The target is a DNA-directed DNA polymerase from Haladaptatus, or possibly one domain of it.

Target sequence: MDAYRDPEEVCEELRSWVDRLERGAVDPSELVITNRVSKKKEDYTQSTRSVAALERASDLGLGRAPGQSVSYVVVDNAKKSRERVMLASEELDEYDTGFYRELLVRAAASVLSPLGWRESDIEEELGRYTESSLASFV

Starting binder sequence: NIYSFSLKFLINLGELVENIDKGEEIDIIIISDSGEKFEKDFKKSTLKFTKKNGKVETKKLKKDSPDVAQSLIYFYFKAKKENQ

Structure prediction before any mutation:
Amino acid sequence: MDAYRDPEEVCEELRSWVDRLERGAVDPSELVITNRVSKKKEDYTQSTRSVAALERASDLGLGRAPGQSVSYVVVDNAKKSRERVMLASEELDEYDTGFYRELLVRAAASVLSPLGWRESDIEEELGRYTESSLASFV
Amino acid sequence: NIYSFSLKFLINLGELVENIDKGEEIDIIIISDSGEKFEKDFKKSTLKFTKKNGKVETKKLKKDSPDVAQSLIYFYFKAKKENQ
């Protein structure tokens, strides 16, 4: 078994990040997503987080052309387009904790997928750690 | 230690997998703390890894998230081993 695919170690590392994320102890700069722009903003047909970042950049006079990149943090994934994100160049002080937790779970599942792990297995393991912590309280 | 993931890497890996699974045509760039650059190119179906010394490795990918994710994870840890 490859060392980076040990389920126990992967889940422990994941739990550490989720704990910090949920406490607000993560520097938002660690949560930056960077995409390369492949089309003009007007030519995208899907309302994605990447498009939201392009729309916000345009609103701020920081529009991006094809071949350039856009960097952003998701602050409220449930909101409309440009309100979903803040650019990495802005003053970052909040982030969508639930969104980033879901991304971390998805990433961990990808790491463990050769062993047959899915996102539901990751979520079950995270719940076991939480229950174990509560049990030790008793 | 060599087998730990940075938060930024994990965040971008998760976003990449979601984009591919949803069929989104978005390129993702990951820059490591040590300056390595990982670039997924949707149109070319390639993963491009740029080392600190500027040398480039390119891998042609299938357009599914497991192949892309495993290739990215492979290059991530390869870079960490080479930096020891």
């Amino acid at each position: 078994m490859d060392a980076y695919r040990d389920p126990e170690e992967v889940c422990e590392e994941l739990r550490s990040w989720v704990d910090r994320l949920e406490r607000g102890a993560v520097d938002p700069s660690e949560l930056v997503i960077t995409n390369r722009v492949s089309k003009k903003k007007e030519d995208y047909t899907q309302s994605t987080r990447s498009v939201a970042a392009l729309e916000r950049a345009s609103d701020l006079g920081l529009g991006r052309a094809p071949g350039q990149s856009v960097s952003y943090v998701v602050v409220d994934n449930a909101k409309k387009s440009r309100e979903r994100v803040m650019l990495a160049s802005e003053e970052l002080d909040e982030y969508d904790t639930g969104f980033y937790r879901e991304l971390l779970v998805r990433a961990a599942a990808s790491v463990l997928s050769p062993l047959g792990w899915r996102e539901s297995d990751i979520e079950e393991e995270l719940g076991r750690y939480t229950e174990s912590s509560l049990a030790s309280f008793v | 230690n060599i087998y730990s993931f940075s938060l930024k890497f994990l965040i971008n890996l998760g976003e990449l997998v979601e984009n591919i699974d949803k069929g989104e045509e978005i390129d993702i760039i990951i820059i490591s703390d040590s300056g390595e650059k990982f670039e997924k190119d949707f149109k070319k179906s390639t993963l491009k890894f740029t080392k600190k010394n500027g040398k480039v490795e390119t891998k042609k990918l299938k357009k599914d998230s497991p192949d892309v994710a495993q290739s990215l994870i492979y290059f991530y840890f390869k870079a960490k081993k080479e930096n020891q």

All structures here are computed, not measured, so every effect on binding is a prediction.

In step 1, are Tyr3Phe, Phe5Tyr, Ile29Lys and Phe77Tyr likely to strengthen binding?

Prediction: No, they are probably neutral, and the starting binder remains the best design so far. The binder's rings at 3 and 77 still rest against target Tyr4, and Tyr5 adds a hydrogen bond to that residue's backbone. However, Phe3 lets go of target Ala3, and Lys29 loses the packing against target Thr34 and Arg36. Gains and losses may cancel.

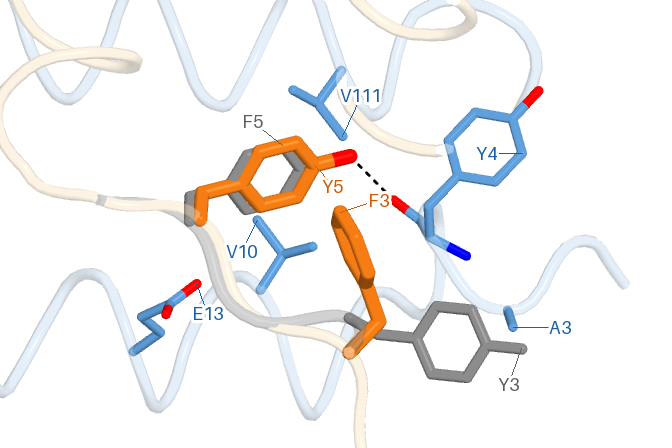
Binder mutations Phe5Tyr and Tyr3Phe near target Ala3, Tyr4, Glu13 and Val111, with old side chains gray, new ones orange and target residues blue. In every panel, a dashed line is a polar contact in that particular model; the description keeps to bonds found in a majority of the models.

In step 2, would you expect Ile28Ser, Ile30Val and Pro66Glu to improve, impair or maintain binding?

Prediction: They likely improve it, giving a new best design so far. In the binder's first strand, Ser28 and Val30 take over the backbone hydrogen bonds to target Arg36 and Thr34 from Asp27 and Ile29, suggesting that the strand slides by one residue. Binder Glu25 now engages target Tyr44 and Thr45, and Glu66 bonds to target Ser113, which proline could not do. The credit belongs to the set.

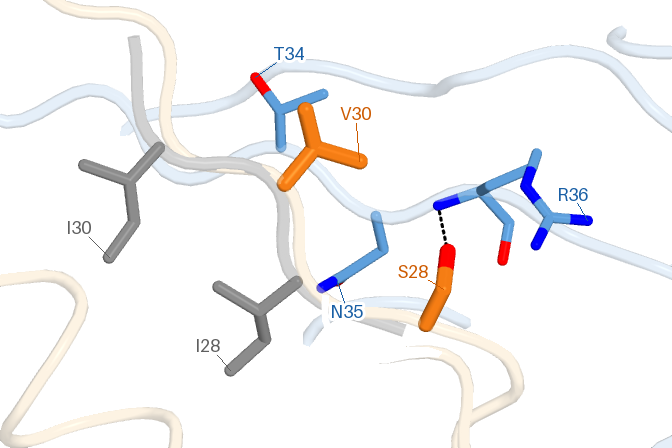
Ile28Ser and Ile30Val beside target Thr34, Asn35 and Arg36, with the old binder laid onto the new pose.

In step 3, do Glu18Ile and Glu39Val leave modelled binding intact?

Prediction: No, they impair it severely and are discarded. Binder Glu18, in the first helix, forms a salt bridge with target Arg49, while Glu39, in the second strand, pairs with target Arg36. Hydrophobic replacements cannot balance these charges, which may be why no reliable bound arrangement emerges.

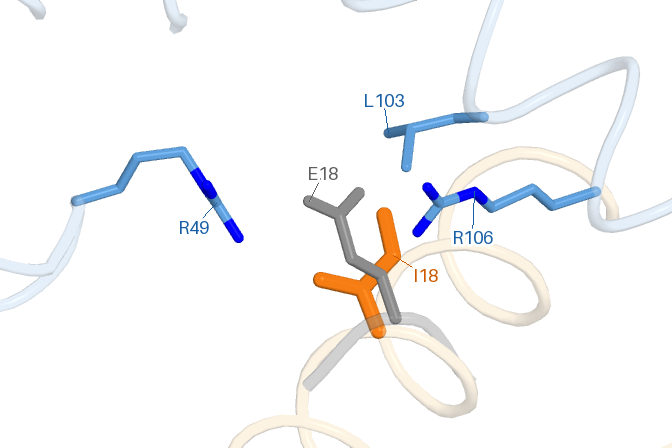
Glu18Ile with target Arg49, Leu103 and Arg106.

In step 4, are Tyr3Arg, Glu39His and Ile73Arg likely to strengthen binding?

Prediction: No, they probably weaken it, so the step 2 design stays. Binder Tyr3 and Ile73 both lie against target Tyr4, and neither arginine preserves that contact. His39 reduces the salt bridge with target Arg36 to a hydrogen bond. Charged side chains seem a poor match for the largely nonpolar patch around target Tyr4 and Val111.

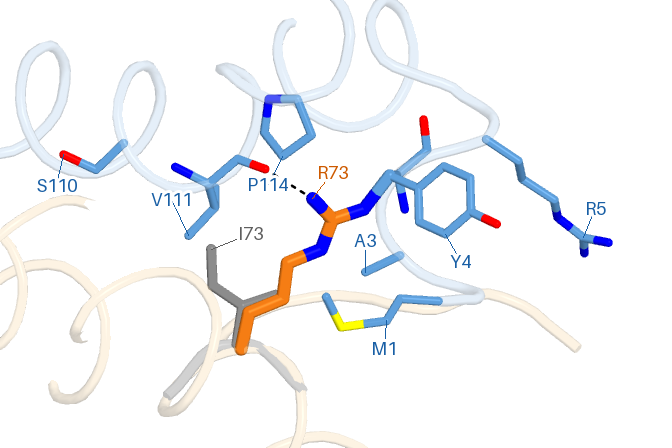
Ile73Arg near target Tyr4, Val111 and Pro114.

In step 5, should Glu25Pro, Ile26Arg, Glu66Arg and Gln70Ile improve, impair or maintain predicted binding?

Prediction: They likely impair it and are dropped. Binder Glu25 ties its loop to target Lys39, Thr45 and Gln46 through a salt bridge and hydrogen bonds. In the second helix, Glu66 and Gln70 bond to target Ser113, with Gln70 also reaching Arg5 and Ser110. None of the new residues holds a lasting contact, so two polar anchors disappear together.

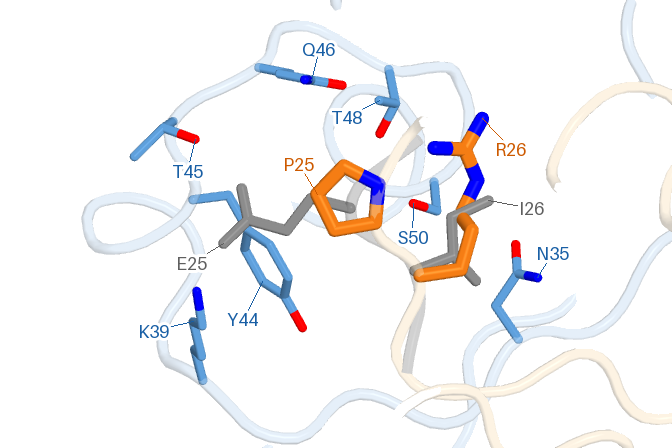
Glu25Pro and Ile26Arg near target Lys39, Tyr44, Thr45 and Gln46.

In step 6, is binding expected to stay intact with Asp27Gln and Tyr74Ile?

Prediction: No, it weakens, and neither mutation is kept. Binder Asp27 hydrogen-bonds to target Ser38 and Tyr44, whereas the longer, neutral glutamine only grazes target Arg36. Nearby, binder Glu25 loses its bonds to target Thr45. Position 74 makes little contact before or after, so the disturbed loop is the likelier cause.

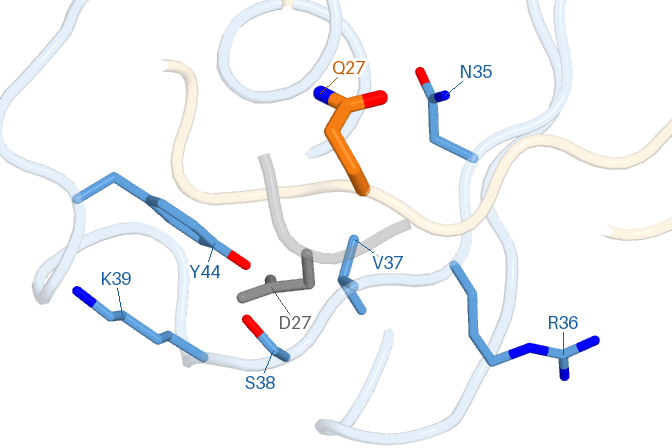
Asp27Gln with target Arg36, Ser38 and Tyr44.

In step 7, are Ser28Ile and Tyr74Ile likely to strengthen binding?

Prediction: No, they probably weaken it and are set aside. Restoring isoleucine at binder position 28 removes the hydrogen bonds to target Asn35 and Arg36. Binder Asp27 resumes its old backbone pairing with that arginine, and Glu25 releases target Thr45. This suggests that serine supports the shifted strand, although the marginally engaged Ile74 may also contribute.

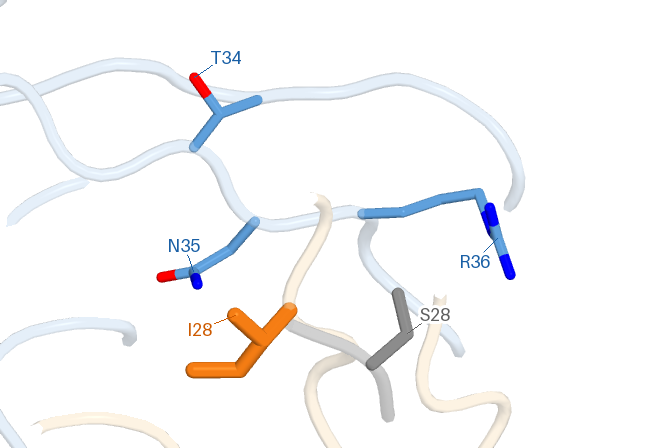
Ser28Ile beside target Thr34, Asn35 and Arg36.

In step 8, would you expect Leu10Trp and Asn19Ser to improve, impair or maintain binding?

Prediction: They likely impair it and are not retained. Binder Leu10 sits against target Leu104 and Ala107. Tryptophan keeps these contacts and adds target Glu13, Ala108 and Val111, but binder Tyr3 loses its hold on target Ala3 and Tyr4. The large ring may crowd the binder's N-terminal loop. Ser19 gives up only a faint touch on target Arg49.

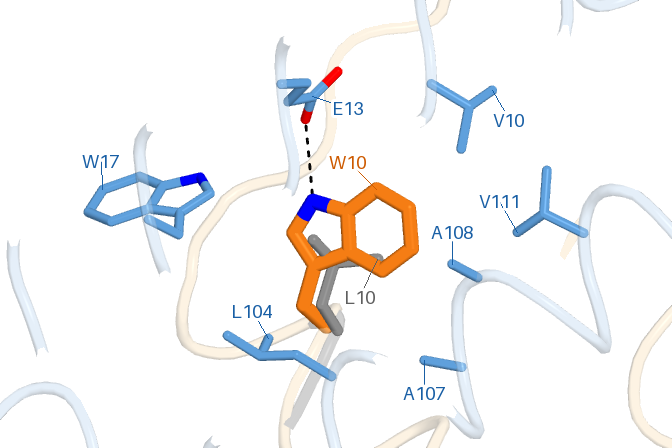
Leu10Trp among target Glu13, Leu104, Ala107 and Val111.

In step 9, do Asn1Tyr, Glu25Gln and Tyr74Glu leave modelled binding intact?

Prediction: No, they impair it, and the step 2 design stands. Glutamine resembles binder Glu25 in shape, yet loses both the salt bridge to target Lys39 and the bonds to target Thr45 and Gln46, hinting that the charge matters. Binder Tyr1 and Glu74 merely brush target Ala3 and Arg5, respectively.

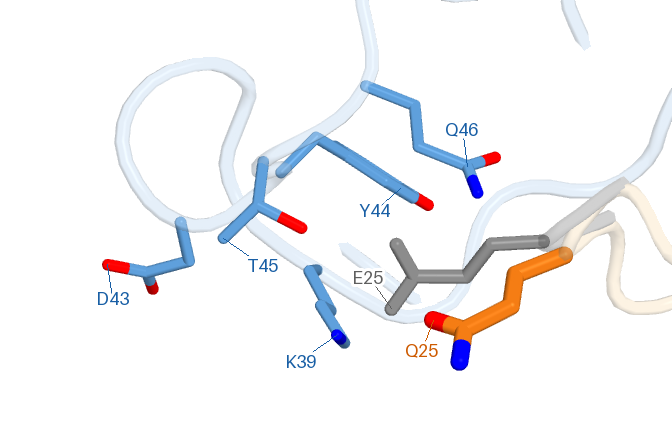
Glu25Gln near target Lys39, Tyr44, Thr45 and Gln46.

In step 10, are Leu7Tyr, Glu15Ile, Glu25Trp and Ser28Gln likely to strengthen binding?

Prediction: No, they probably weaken it greatly and are abandoned. Binder Tyr7 keeps leucine's contacts, including target Trp17, Leu31 and Leu104, and adds a hydrogen bond. But Ile15 forfeits the salt bridge to target Arg49, Trp25 detaches from the target, and Gln28 loses the backbone pairing with target Arg36. These polar losses plausibly outweigh any gain.

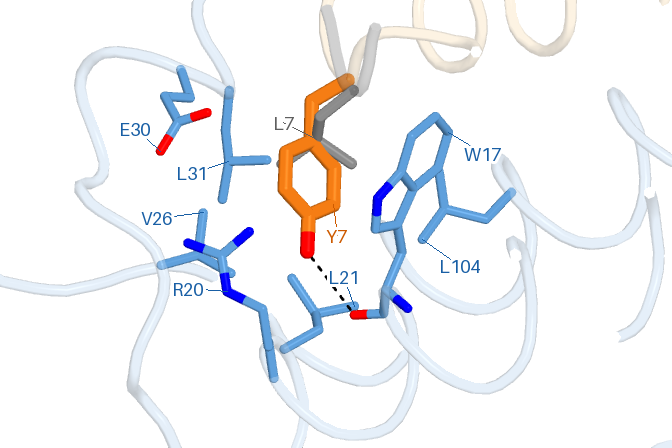
Leu7Tyr among target Trp17, Arg20, Val26, Leu31 and Leu104.

In step 11, should Gln70Asn, Tyr74Phe and Phe77Asn improve, impair or maintain predicted binding?

Prediction: They likely impair it and are left behind. All lie in the binder's second helix. Asn70 appears too short to make glutamine's hydrogen bonds to target Arg5, Ser110 and Ser113. Asn77 lacks the ring that leaned on target Tyr4, and Phe74 offers no stable contact in return.

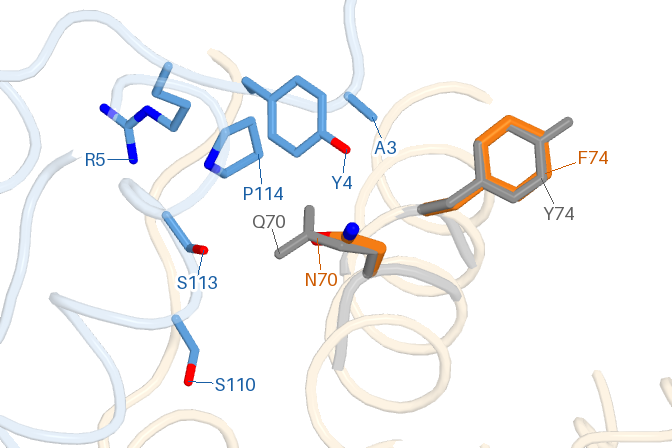
Gln70Asn and Tyr74Phe near target Tyr4, Arg5, Ser110, Ser113 and Pro114.

In step 12, is binding expected to stay intact with Ser4Arg, Ile26Ser, Asp27Glu and Glu66Thr?

Prediction: No, it weakens, so the step 2 design holds. Binder Glu27 trades aspartate's bonds to target Ser38 and Tyr44 for a salt bridge with target Arg36, and the strand returns to its starting alignment. Keeping the charge at 27 therefore seems insufficient. Thr66 loses the bond to target Ser113, Ser26 stays peripheral, and binder Arg4 gains contact with target Glu13.

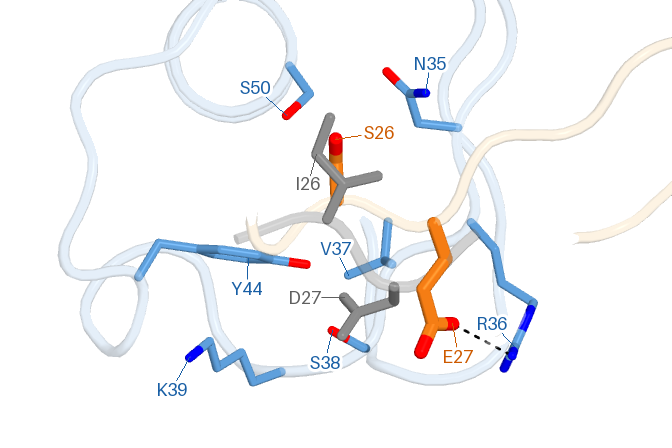
Asp27Glu and Ile26Ser near target Asn35, Arg36, Ser38 and Tyr44.

In step 13, are Ser4Thr, Phe5Tyr, Glu36Asp and Leu61Val likely to strengthen binding?

Prediction: Yes, likely, and this becomes the best design so far. Binder Thr4 settles against target Glu13, which serine hardly reached. Binder Tyr5 adds a hydrogen bond to the backbone of target Tyr4, and its own backbone bonds to target Trp17. Positions 36 and 61 stay off the interface. The N-terminal loop is the plausible source of the gain, though Phe5Tyr also belonged to the neutral step 1.

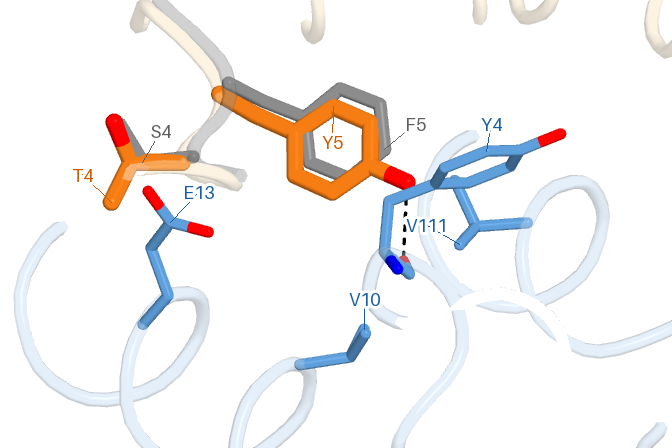
Phe5Tyr and Ser4Thr with target Tyr4, Val10, Glu13 and Val111.

In step 14, would you expect Gly14Asn, Glu25Trp, Val30Ala and Glu39Asn to improve, impair or maintain binding?

Prediction: They likely impair it sharply and are rejected. Binder Asn14 gains a hydrogen bond to target Arg106, but Trp25, Ala30 and Asn39 lose their holds on the target's Tyr44 loop, Thr34 and Arg36, respectively. The binder shifts position, and its Leu7 and Ile11 shed some packing, perhaps because several anchors go at once.

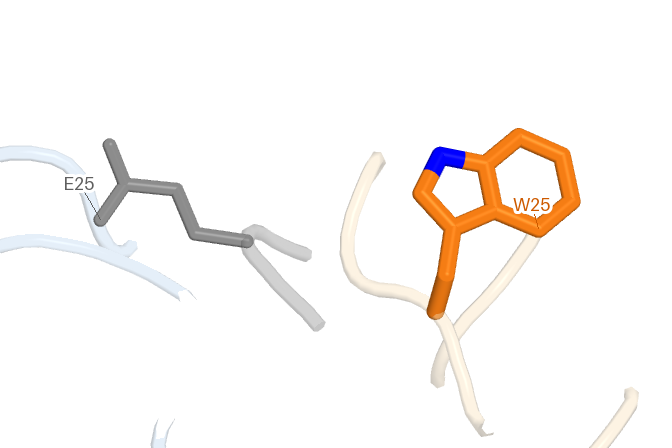
Glu25Trp, with the old binder laid onto the new pose and no target residue near enough to draw.

In step 15, do Tyr3Val and Asn12Leu leave modelled binding intact?

Prediction: No, they impair it heavily, and the step 13 design stays. Binder Val3 still meets target Tyr4 but no longer Ala3. Leu12 touches target Ile33 but cannot replace asparagine's hydrogen bond to the backbone of target Val32. That bond may position the first helix, since binder Ile11 also loses target Leu103 and Leu104.

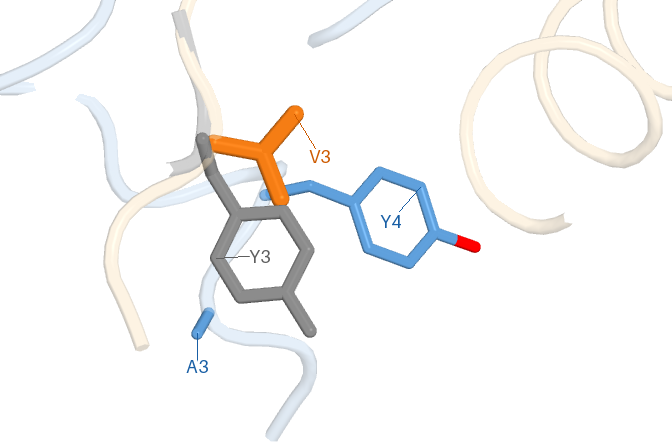
Tyr3Val beside target Ala3 and Tyr4.

In step 16, are Ser28Tyr and Val30Lys likely to strengthen binding?

Prediction: No, they probably weaken it a great deal and are discarded. Binder Tyr28 pairs with target Arg36 but loses the bond to Asn35, while Lys30 touches target Thr34 without valine's backbone pairing. Binder Glu25 also comes away from target Tyr44 and Thr45. Larger side chains seem to unsettle this strand and the loop before it.

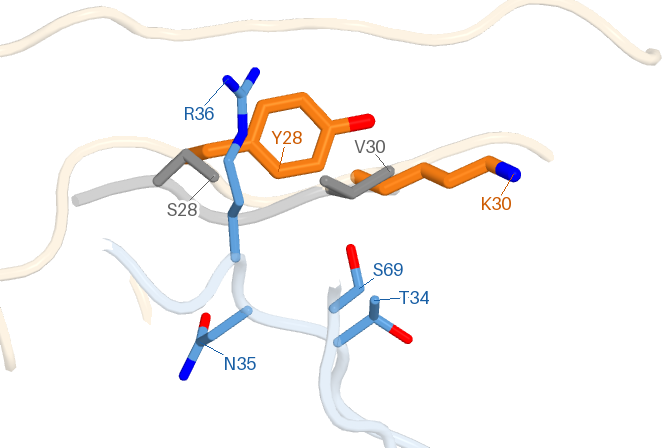
Ser28Tyr and Val30Lys near target Thr34, Asn35 and Arg36.

In step 17, should Tyr5Trp, Glu15Asp and Ala69Met improve, impair or maintain predicted binding?

Prediction: They likely impair it severely and are dropped. Binder Trp5 retains contact with target Val111 but loses tyrosine's hydrogen bonds to target Tyr4, Glu13 and Trp17, perhaps through excess bulk. Asp15 keeps the salt bridge to target Arg49 and exchanges target Leu103 for a bond to Asn35. Met69, like alanine, only skims target Ser110.

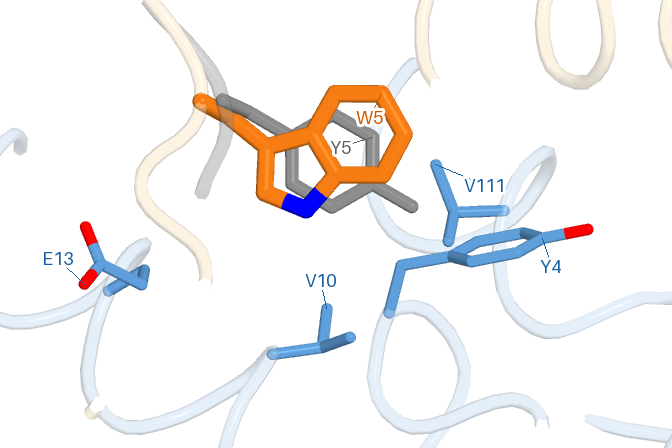
Tyr5Trp with target Tyr4, Val10, Glu13 and Val111.

In step 18, is binding expected to stay intact with Phe49Met and Tyr74Asp?

Prediction: Yes, and it improves, so both are kept. Where binder Tyr74 had no lasting contact, aspartate forms a salt bridge with target Arg5 and a hydrogen bond with target Tyr4. These apparently outweigh its closeness to the negative target Asp2 and the lost bond between binder Gln70 and target Ser113. Glutamate made no such bridge in step 9, so geometry may matter alongside charge. Met49 lies off the interface, though an indirect effect is possible.

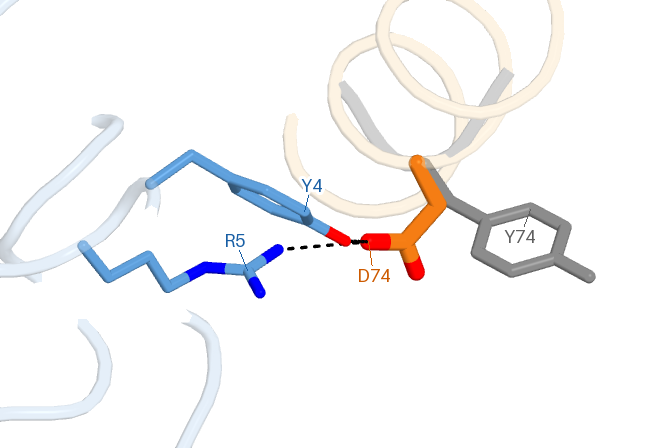
Tyr74Asp beside target Tyr4 and Arg5.

The best design overall combines steps 2, 13 and 18. It has a confidently modelled interface and is predicted to bind far better than the starting binder.

Final binder sequence: NIYTYSLKFLINLGELVENIDKGEEIDSIVISDSGDKFEKDFKKSTLKMTKKNGKVETKKVKKDSEDVAQSLIDFYFKAKKENQ

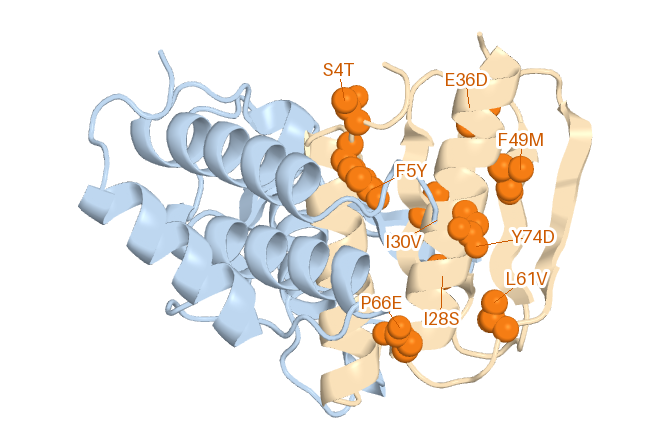
The whole final complex, with the target pale blue, the binder pale orange and side chains that differ from the start as orange spheres.

What does this target want from a binder? Since the mutations come in groups, individual preferences are inferences. The predictions favor medium-sized hydrophobic residues in the first helix, with binder Leu7, Leu10 and Ile11 covering the surface around target Leu31, Leu104 and Ala107, and Asn12 bonding to the target backbone alongside. They favor acids at binder positions 15, 18, 25, 39 and 74, facing target Arg49, Arg106, Lys39, Arg36 and Arg5.

Along the target's strand and the loop after it, the models prefer compact binder residues: Asp27, Ser28 and Val30. Around target Tyr4 and Val111, they favor aromatic rings at binder positions 3, 5 and 77, plus Ile73, with Thr4, Glu66 and Gln70 securing the edges.

The predictions argue against removing the acidic anchors or Asn12, adding positive charge near target Tyr4, enlarging positions 28 and 30, or placing tryptophan at 5, 10 or 25. Even small changes in length at 27 and 70 accompany weaker predicted binding, and extra contacts at one position can come at the cost of those elsewhere.